# Nanobody contacts with a helix and strand surface of acylphosphatase

The surface covered by this nanobody lay on acylphosphatase from Corallincola, where a helix and neighboring strands presented aliphatic side chains alongside polar groups and exposed backbone. All structures were computed, and every shift in binding was a prediction, not a measurement.

Target sequence: MREARLCLVEGCVQGVGFRYYTQQEALKRGLSGYAKNLVDGRVELLIEGELSAISAMLVWLETGPRTATVESLKIDQVPCANVSEFRTL

Starting nanobody: EVQVVESGGGLVQPGGSLRLSCAASGFTLSGSSLSLGWYRQAPGNQHERVAIIVSNGFTYYPDSVKGRFTISRDNAKNTGYLQMNSLKSEDTAVYYCAARDLLGRPDYYWGQGTQVTVSS

Backbone model:
Amino acid sequence: MREARLCLVEGCVQGVGFRYYTQQEALKRGLSGYAKNLVDGRVELLIEGELSAISAMLVWLETGPRTATVESLKIDQVPCANVSEFRTL
Amino acid sequence: EVQVVESGGGLVQPGGSLRLSCAASGFTLSGSSLSLGWYRQAPGNQHERVAIIVSNGFTYYPDSVKGRFTISRDNAKNTGYLQMNSLKSEDTAVYYCAARDLLGRPDYYWGQGTQVTVSS
């Protein structure tokens, strides 16, 4: 079953490669969506795909890449957008 | 009812050690999408994340405690731990355990906190 999660990430997460590493991790797991820098310094993520891949991705996101500091990860279930890529925005 | 309860706080001299415990009930710490963390707050300061352990065993520590603090869990006892070594006065704070199931219940379950005071 295909599901989607919308995440908000706070911390030192812009200008440190976070969107790139998040994209690479999502693609490795077969997930689609996006990673978008927000003007207030947060990163908004959409992750969409198989539930087991979403679960593993969320576990990875809780600590994030070594170049970033994830202080907060907010997760909401949302309807699928049925996108086929993972973009950085 | 889902709860986490901290224990193990107290008064300790600089250079000393404490082990904090986080007993979970109403959910299991062995889940495949589990996150368990320790946070602290000193008077007049913001909350600081001092340790996270996730279901795959990966951990994170900020530089302020790296090498001195160790997070762990005992799935058989459904309990998490924070071992704090080489304590300094700046470690004085209320320490909170926070846990969640990232996939199922992504909001944190917070404990009530346990006081750690490092003073000579």

Residues were numbered sequentially along each chain, not by an antibody scheme. Initially, target Glu62 formed a hydrogen bond with binder Ser35, in the first complementarity-determining region (CDR1), and a salt bridge with Arg100 in CDR3. Binder Leu102, Leu103 and Pro106 covered nonpolar surface, while CDR2 lay against target Val59, Glu62, Thr63 and Thr69.

## The CDR2 edge and CDR3

The first mutant, Phe58→Asn in CDR2, was predicted to stabilize the complex and became the current lead. The phenyl ring had rested on target Thr63, which asparagine only grazed. A smaller, polar residue may have suited this polar edge, although the contacts alone did not explain the gain.

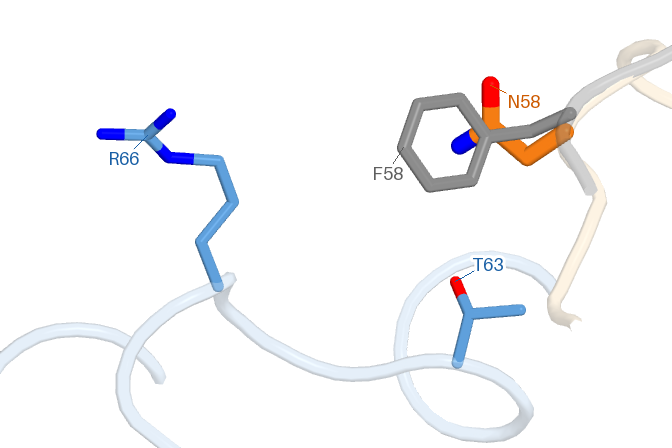
Binder Phe58→Asn is shown with target Thr63 and Arg66, with the old side chain gray, the new one orange and target residues blue. Each close-up shows one of several predicted models, with close polar atoms joined by dashes; the text counts only contacts that most of the models share.

Combining Ser55→Met in CDR2 with Leu102→Ile in CDR3 was strongly disfavored by the calculation. Binder Ser55 had only brushed target Val59, whereas Leu102 had nestled among target Leu58, Val59, Glu62 and Ile75. The mutant could not be placed reliably, and this pairing did not separate the effects of the two changes.

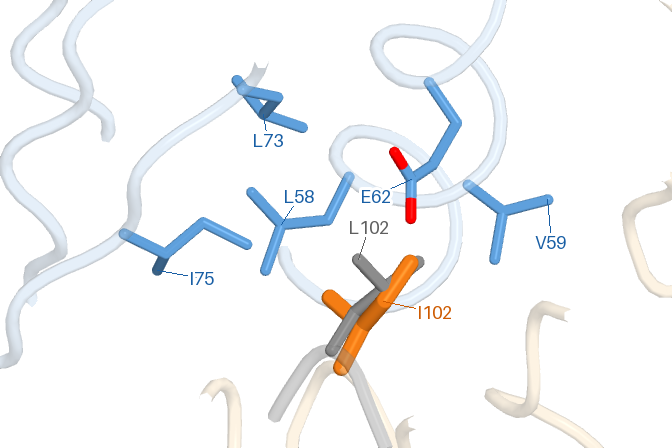
Binder Leu102→Ile is shown among target Leu58, Val59, Glu62, Leu73 and Ile75.

With Tyr108→Ser in CDR3, the modelled interaction became much weaker. In the current lead, the tyrosine had formed a hydrogen bond to target Glu62, while the mutant had no dependable binding geometry. Serine retained a hydroxyl but lacked the ring's reach and any support it gave the loop.

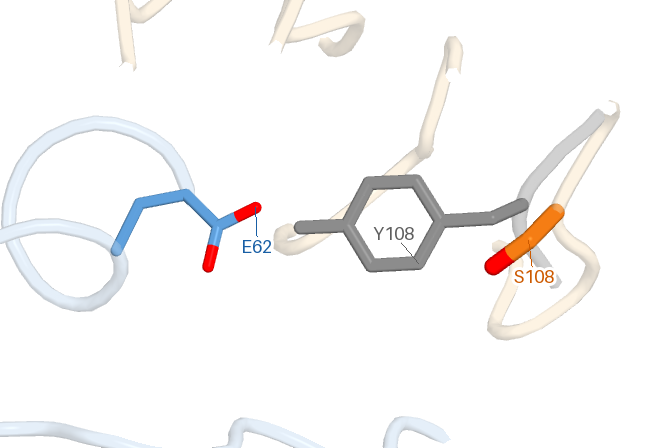
Binder Tyr108→Ser is overlaid on the earlier design's pose beside target Glu62.

The CDR2 pair Ile52→Val and Tyr60→Gly was predicted to be helpful, and both changes were carried forward. Binder Ile52 had lacked a persistent contact in the current lead, whereas valine lightly touched target Glu62 and Thr63. Binder Tyr60 had skimmed target Thr63 and Thr69, and glycine skimmed only Thr63. These marginal contacts gave no clear reason for the gain. Binder Tyr108 also lost its hydrogen bond to target Glu62, suggesting that the preceding mutant had suffered from more than the loss of that bond.

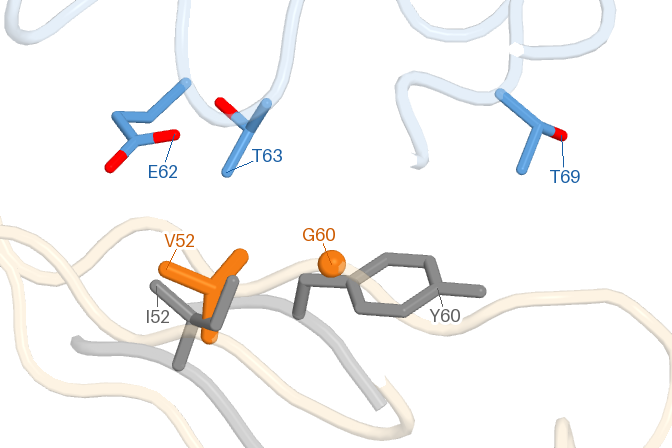
Binder Ile52→Val and Tyr60→Gly are shown with target Glu62, Thr63 and Thr69.

## Target Glu62 and the adjoining nonpolar patch

Arg100→Tyr in CDR3 was predicted to destabilize the complex severely. Arginine had linked helix and strand through a salt bridge to target Glu62 and a hydrogen bond to the backbone of target Leu73. No credible arrangement emerged with tyrosine, probably because a neutral ring could not replace a flexible, positively charged donor.

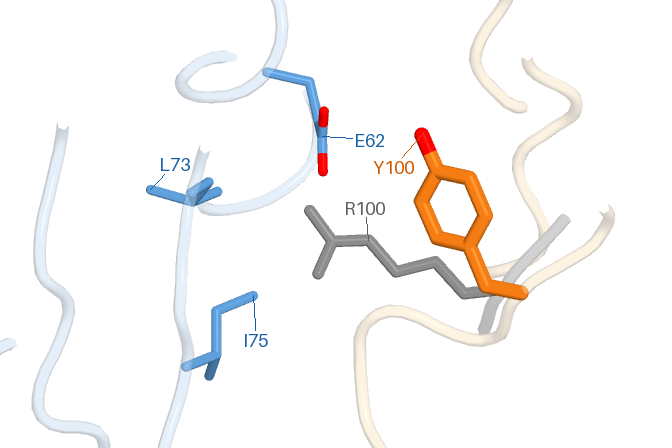
Binder Arg100→Tyr is shown with target Glu62, Leu73 and Ile75.

The calculation heavily disfavored Ser35→Arg in CDR1 together with Leu103→Gln in CDR3. Serine had fitted against target Glu62 and hydrogen-bonded to it. Leucine had covered target Leu51 and Ser55, with its backbone bonded to target Arg5. The mutant's placement was uncertain. Arginine may have been too bulky despite its complementary charge, or glutamine too polar for the helix surface.

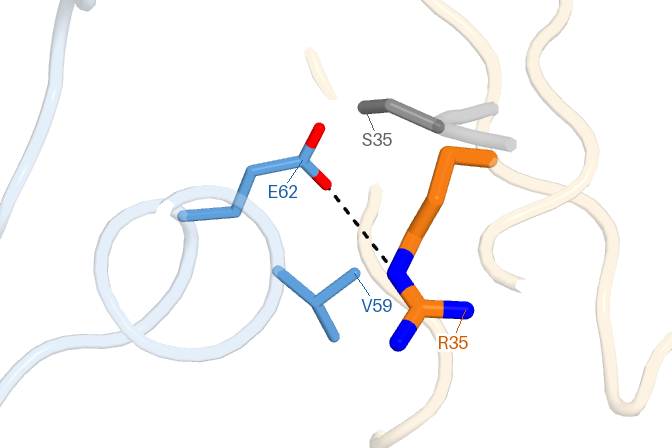
Binder Ser35→Arg is shown beside target Val59 and Glu62.

Made alone, binder Leu102→Ile weakened the modelled interaction. Isoleucine still met target Leu58, Val59, Glu62 and Ile75, so the cost may have come from the shape of a side chain branched nearer the backbone. The penalty was smaller than in the earlier double mutant, hinting that binder Met55 had contributed there, although the current lead had since changed.

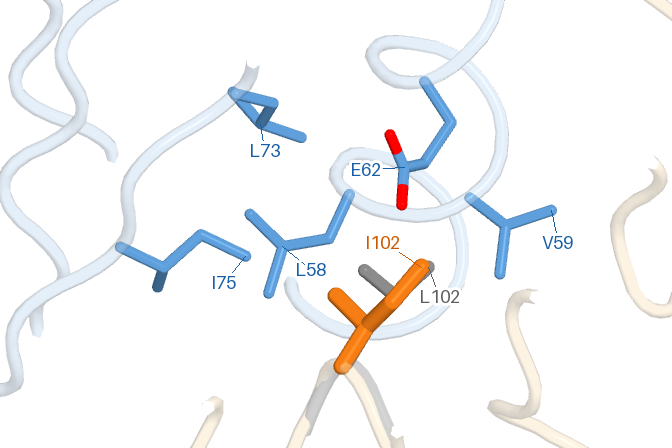
The single binder change Leu102→Ile is shown with target Leu58, Val59, Glu62, Leu73 and Ile75.

## The rim near target Val59

Ser55→Ala with Gly57→Asp, both in CDR2, was predicted to be harmless but brought no gain and was not retained. Alanine, like serine, just reached target Val59, and binder position 57 made no lasting contact in either form. Binder Asn56 lost its packing against target Val59 without an evident net cost.

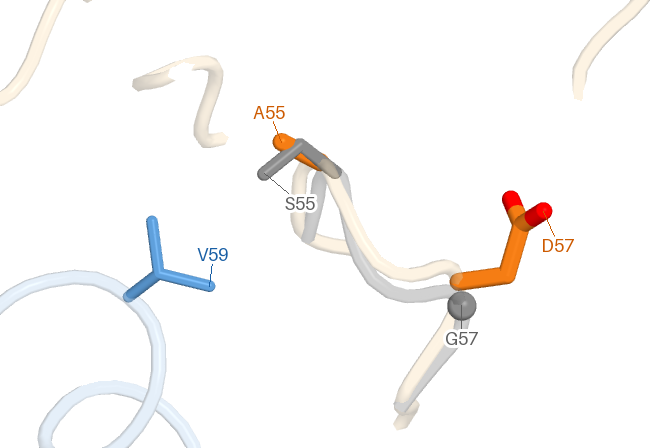
Binder Ser55→Ala and Gly57→Asp are shown with target Val59.

Ser32→Lys in CDR1 left the modelled interaction essentially unchanged, and the current lead stood. Serine had grazed target Ser55 and Val59, and lysine grazed only the latter. At this peripheral position, the long, charged side chain could presumably remain in solvent.

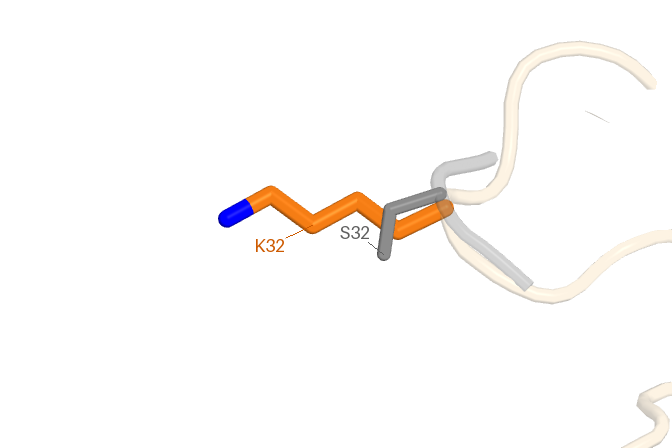
Binder Ser32→Lys is shown with no target residue near enough to draw.

## CDR2 and CDR3 across the helix and strands

The CDR3 combination Arg100→Asp and Leu103→Ile was predicted to be very harmful. Arginine had engaged target Glu62 and Leu73, and leucine target Arg5, Leu51 and Ser55, but the mutant could not be positioned with confidence. A short, acidic side chain facing target Glu62 was a plausible cause, though the isoleucine may also have contributed.

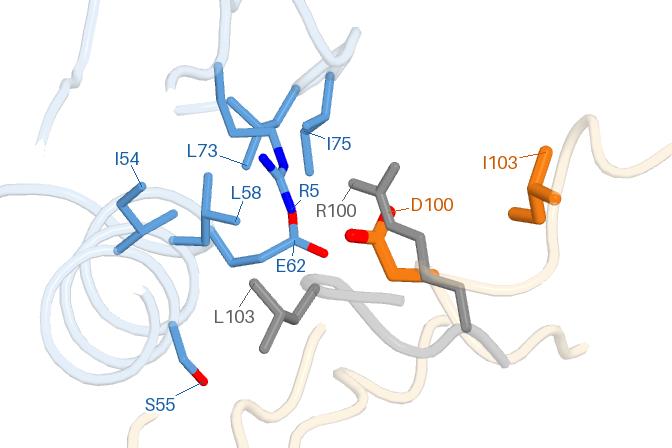
Binder Arg100→Asp and Leu103→Ile are overlaid on the earlier design's pose with target Arg5, Ile54, Ser55, Leu58, Glu62, Leu73 and Ile75.

Val52→Gln in CDR2 made the modelled interaction far weaker. Valine had lightly touched target Glu62 and Thr63, and glutamine kept only the touch on Glu62. So small a difference did not account for the penalty, which perhaps reflected the difficulty of accommodating a longer, polar side chain.

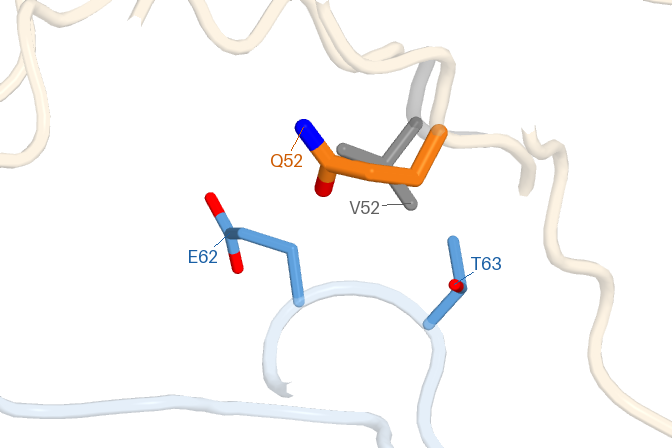
Binder Val52→Gln is shown beside target Glu62 and Thr63.

Pro106→Ser in CDR3 was neutral in the calculation and was not adopted. Proline had leaned on target Ile75, whereas serine found no consistent partner, so that packing appeared dispensable.

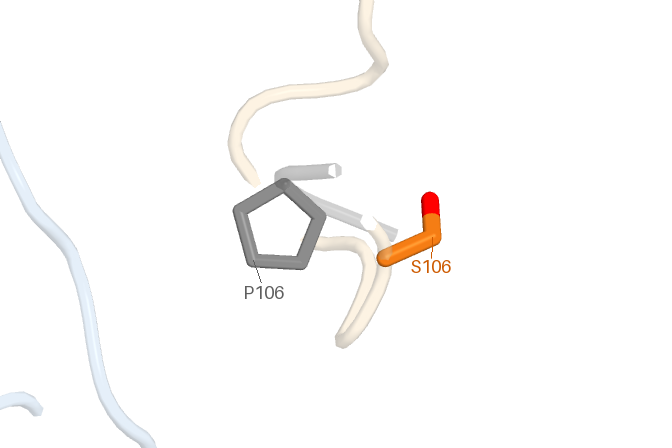
Binder Pro106→Ser is shown with the old binder overlaid on the new pose and no target residue within drawing range.

Pairing the CDR2 reversion Val52→Ile with Pro106→Ile in CDR3 was predicted to destabilize the complex. Binder Ile52 pressed against target Glu62 where valine had only brushed it and Thr63, while binder Ile106 lost proline's contact with target Ile75. Serine had shed that same contact harmlessly, so crowding at binder position 52 was a possible explanation, but neither change was tested alone.

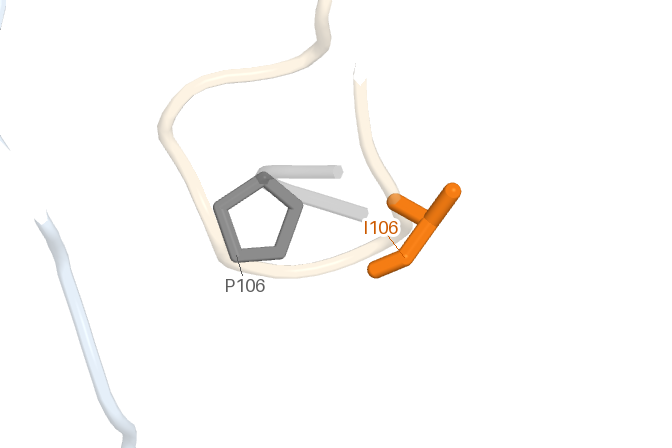
Binder Pro106→Ile is shown with the old binder superimposed on the new pose and no target residue close enough to include.

Val54→Trp in CDR2 was sharply disfavored by the calculation. Valine had sat against target Val59 and Glu62, and the mutant yielded no trustworthy model of the complex. The indole was probably too large for a position so close to the helix.

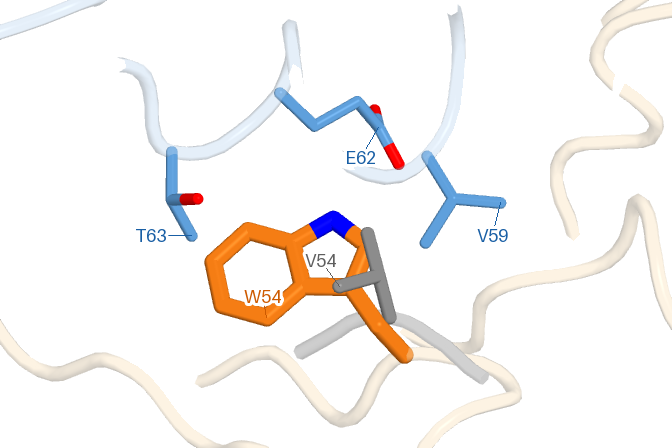
Binder Val54→Trp is shown with target Val59, Glu62 and Thr63.

Thr59→Ser in CDR2 with Leu102→Phe in CDR3 was predicted neither to stabilize nor to destabilize the complex, and the current lead was kept. Binder position 59 remained in glancing contact with target Thr63. Phenylalanine preserved leucine's contacts and also reached target Ser55, suggesting that the patch had room for an aromatic ring.

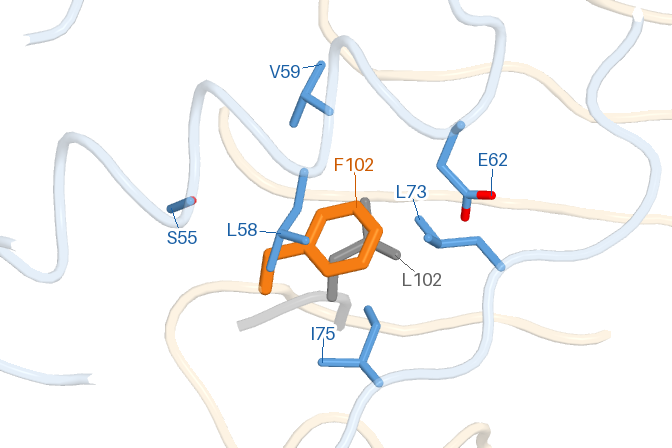
Binder Leu102→Phe is shown among target Ser55, Leu58, Val59, Glu62, Leu73 and Ile75.

Gly104→Tyr in CDR3 strengthened the modelled interaction and was retained. Glycine had made no sustained contact, whereas tyrosine lay against target Leu51. The ring probably extended the nonpolar coverage provided by neighboring binder Leu103.

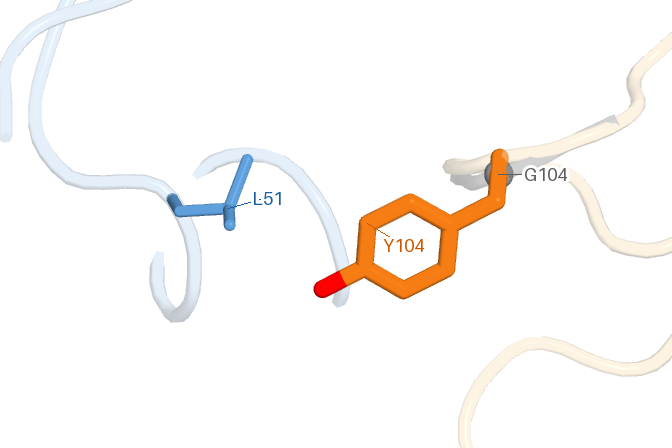
Binder Gly104→Tyr is shown beside target Leu51.

## The interface as a whole

The best design overall combined Ile52→Val, Phe58→Asn, Tyr60→Gly and Gly104→Tyr. The calculation favored it greatly over the starting nanobody, and its interface was predicted with confidence.

Final nanobody: EVQVVESGGGLVQPGGSLRLSCAASGFTLSGSSLSLGWYRQAPGNQHERVAVIVSNGNTGYPDSVKGRFTISRDNAKNTGYLQMNSLKSEDTAVYYCAARDLLYRPDYYWGQGTQVTVSS

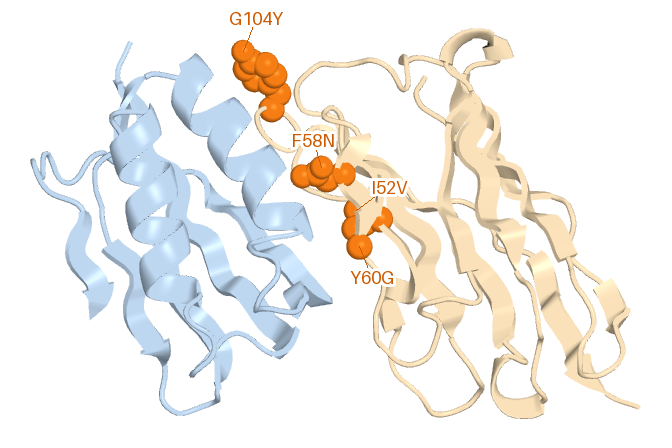
The whole final complex is shown with the target pale blue, the binder pale orange and side chains that differ from the start as orange spheres.

The predictions favored a binder that surrounded target Glu62 with complementary partners: a small hydrogen-bond donor at position 35 and arginine at 100, which also bonded to the backbone of target Leu73. In the final model, framework Arg49 added a salt bridge to target Glu62 and hydrogen bonds to the target backbone at Glu62 and Val70. Beside this polar center, the preferred binder had compact Val54 against the helix, Leu102 over target Leu58, Val59 and Ile75, and Leu103 and Tyr104 over target Leu51. It also kept Tyr108 and carried the smaller residues Val52, Asn58 and Gly60 in CDR2.

Binder positions 32 and 106 tolerated lysine and serine, respectively, and phenylalanine at 102 was acceptable alongside Ser59. The calculations argued against replacing binder Arg100, shortening Tyr108 to serine, or introducing tryptophan at 54, glutamine at 52 or isoleucine at 102.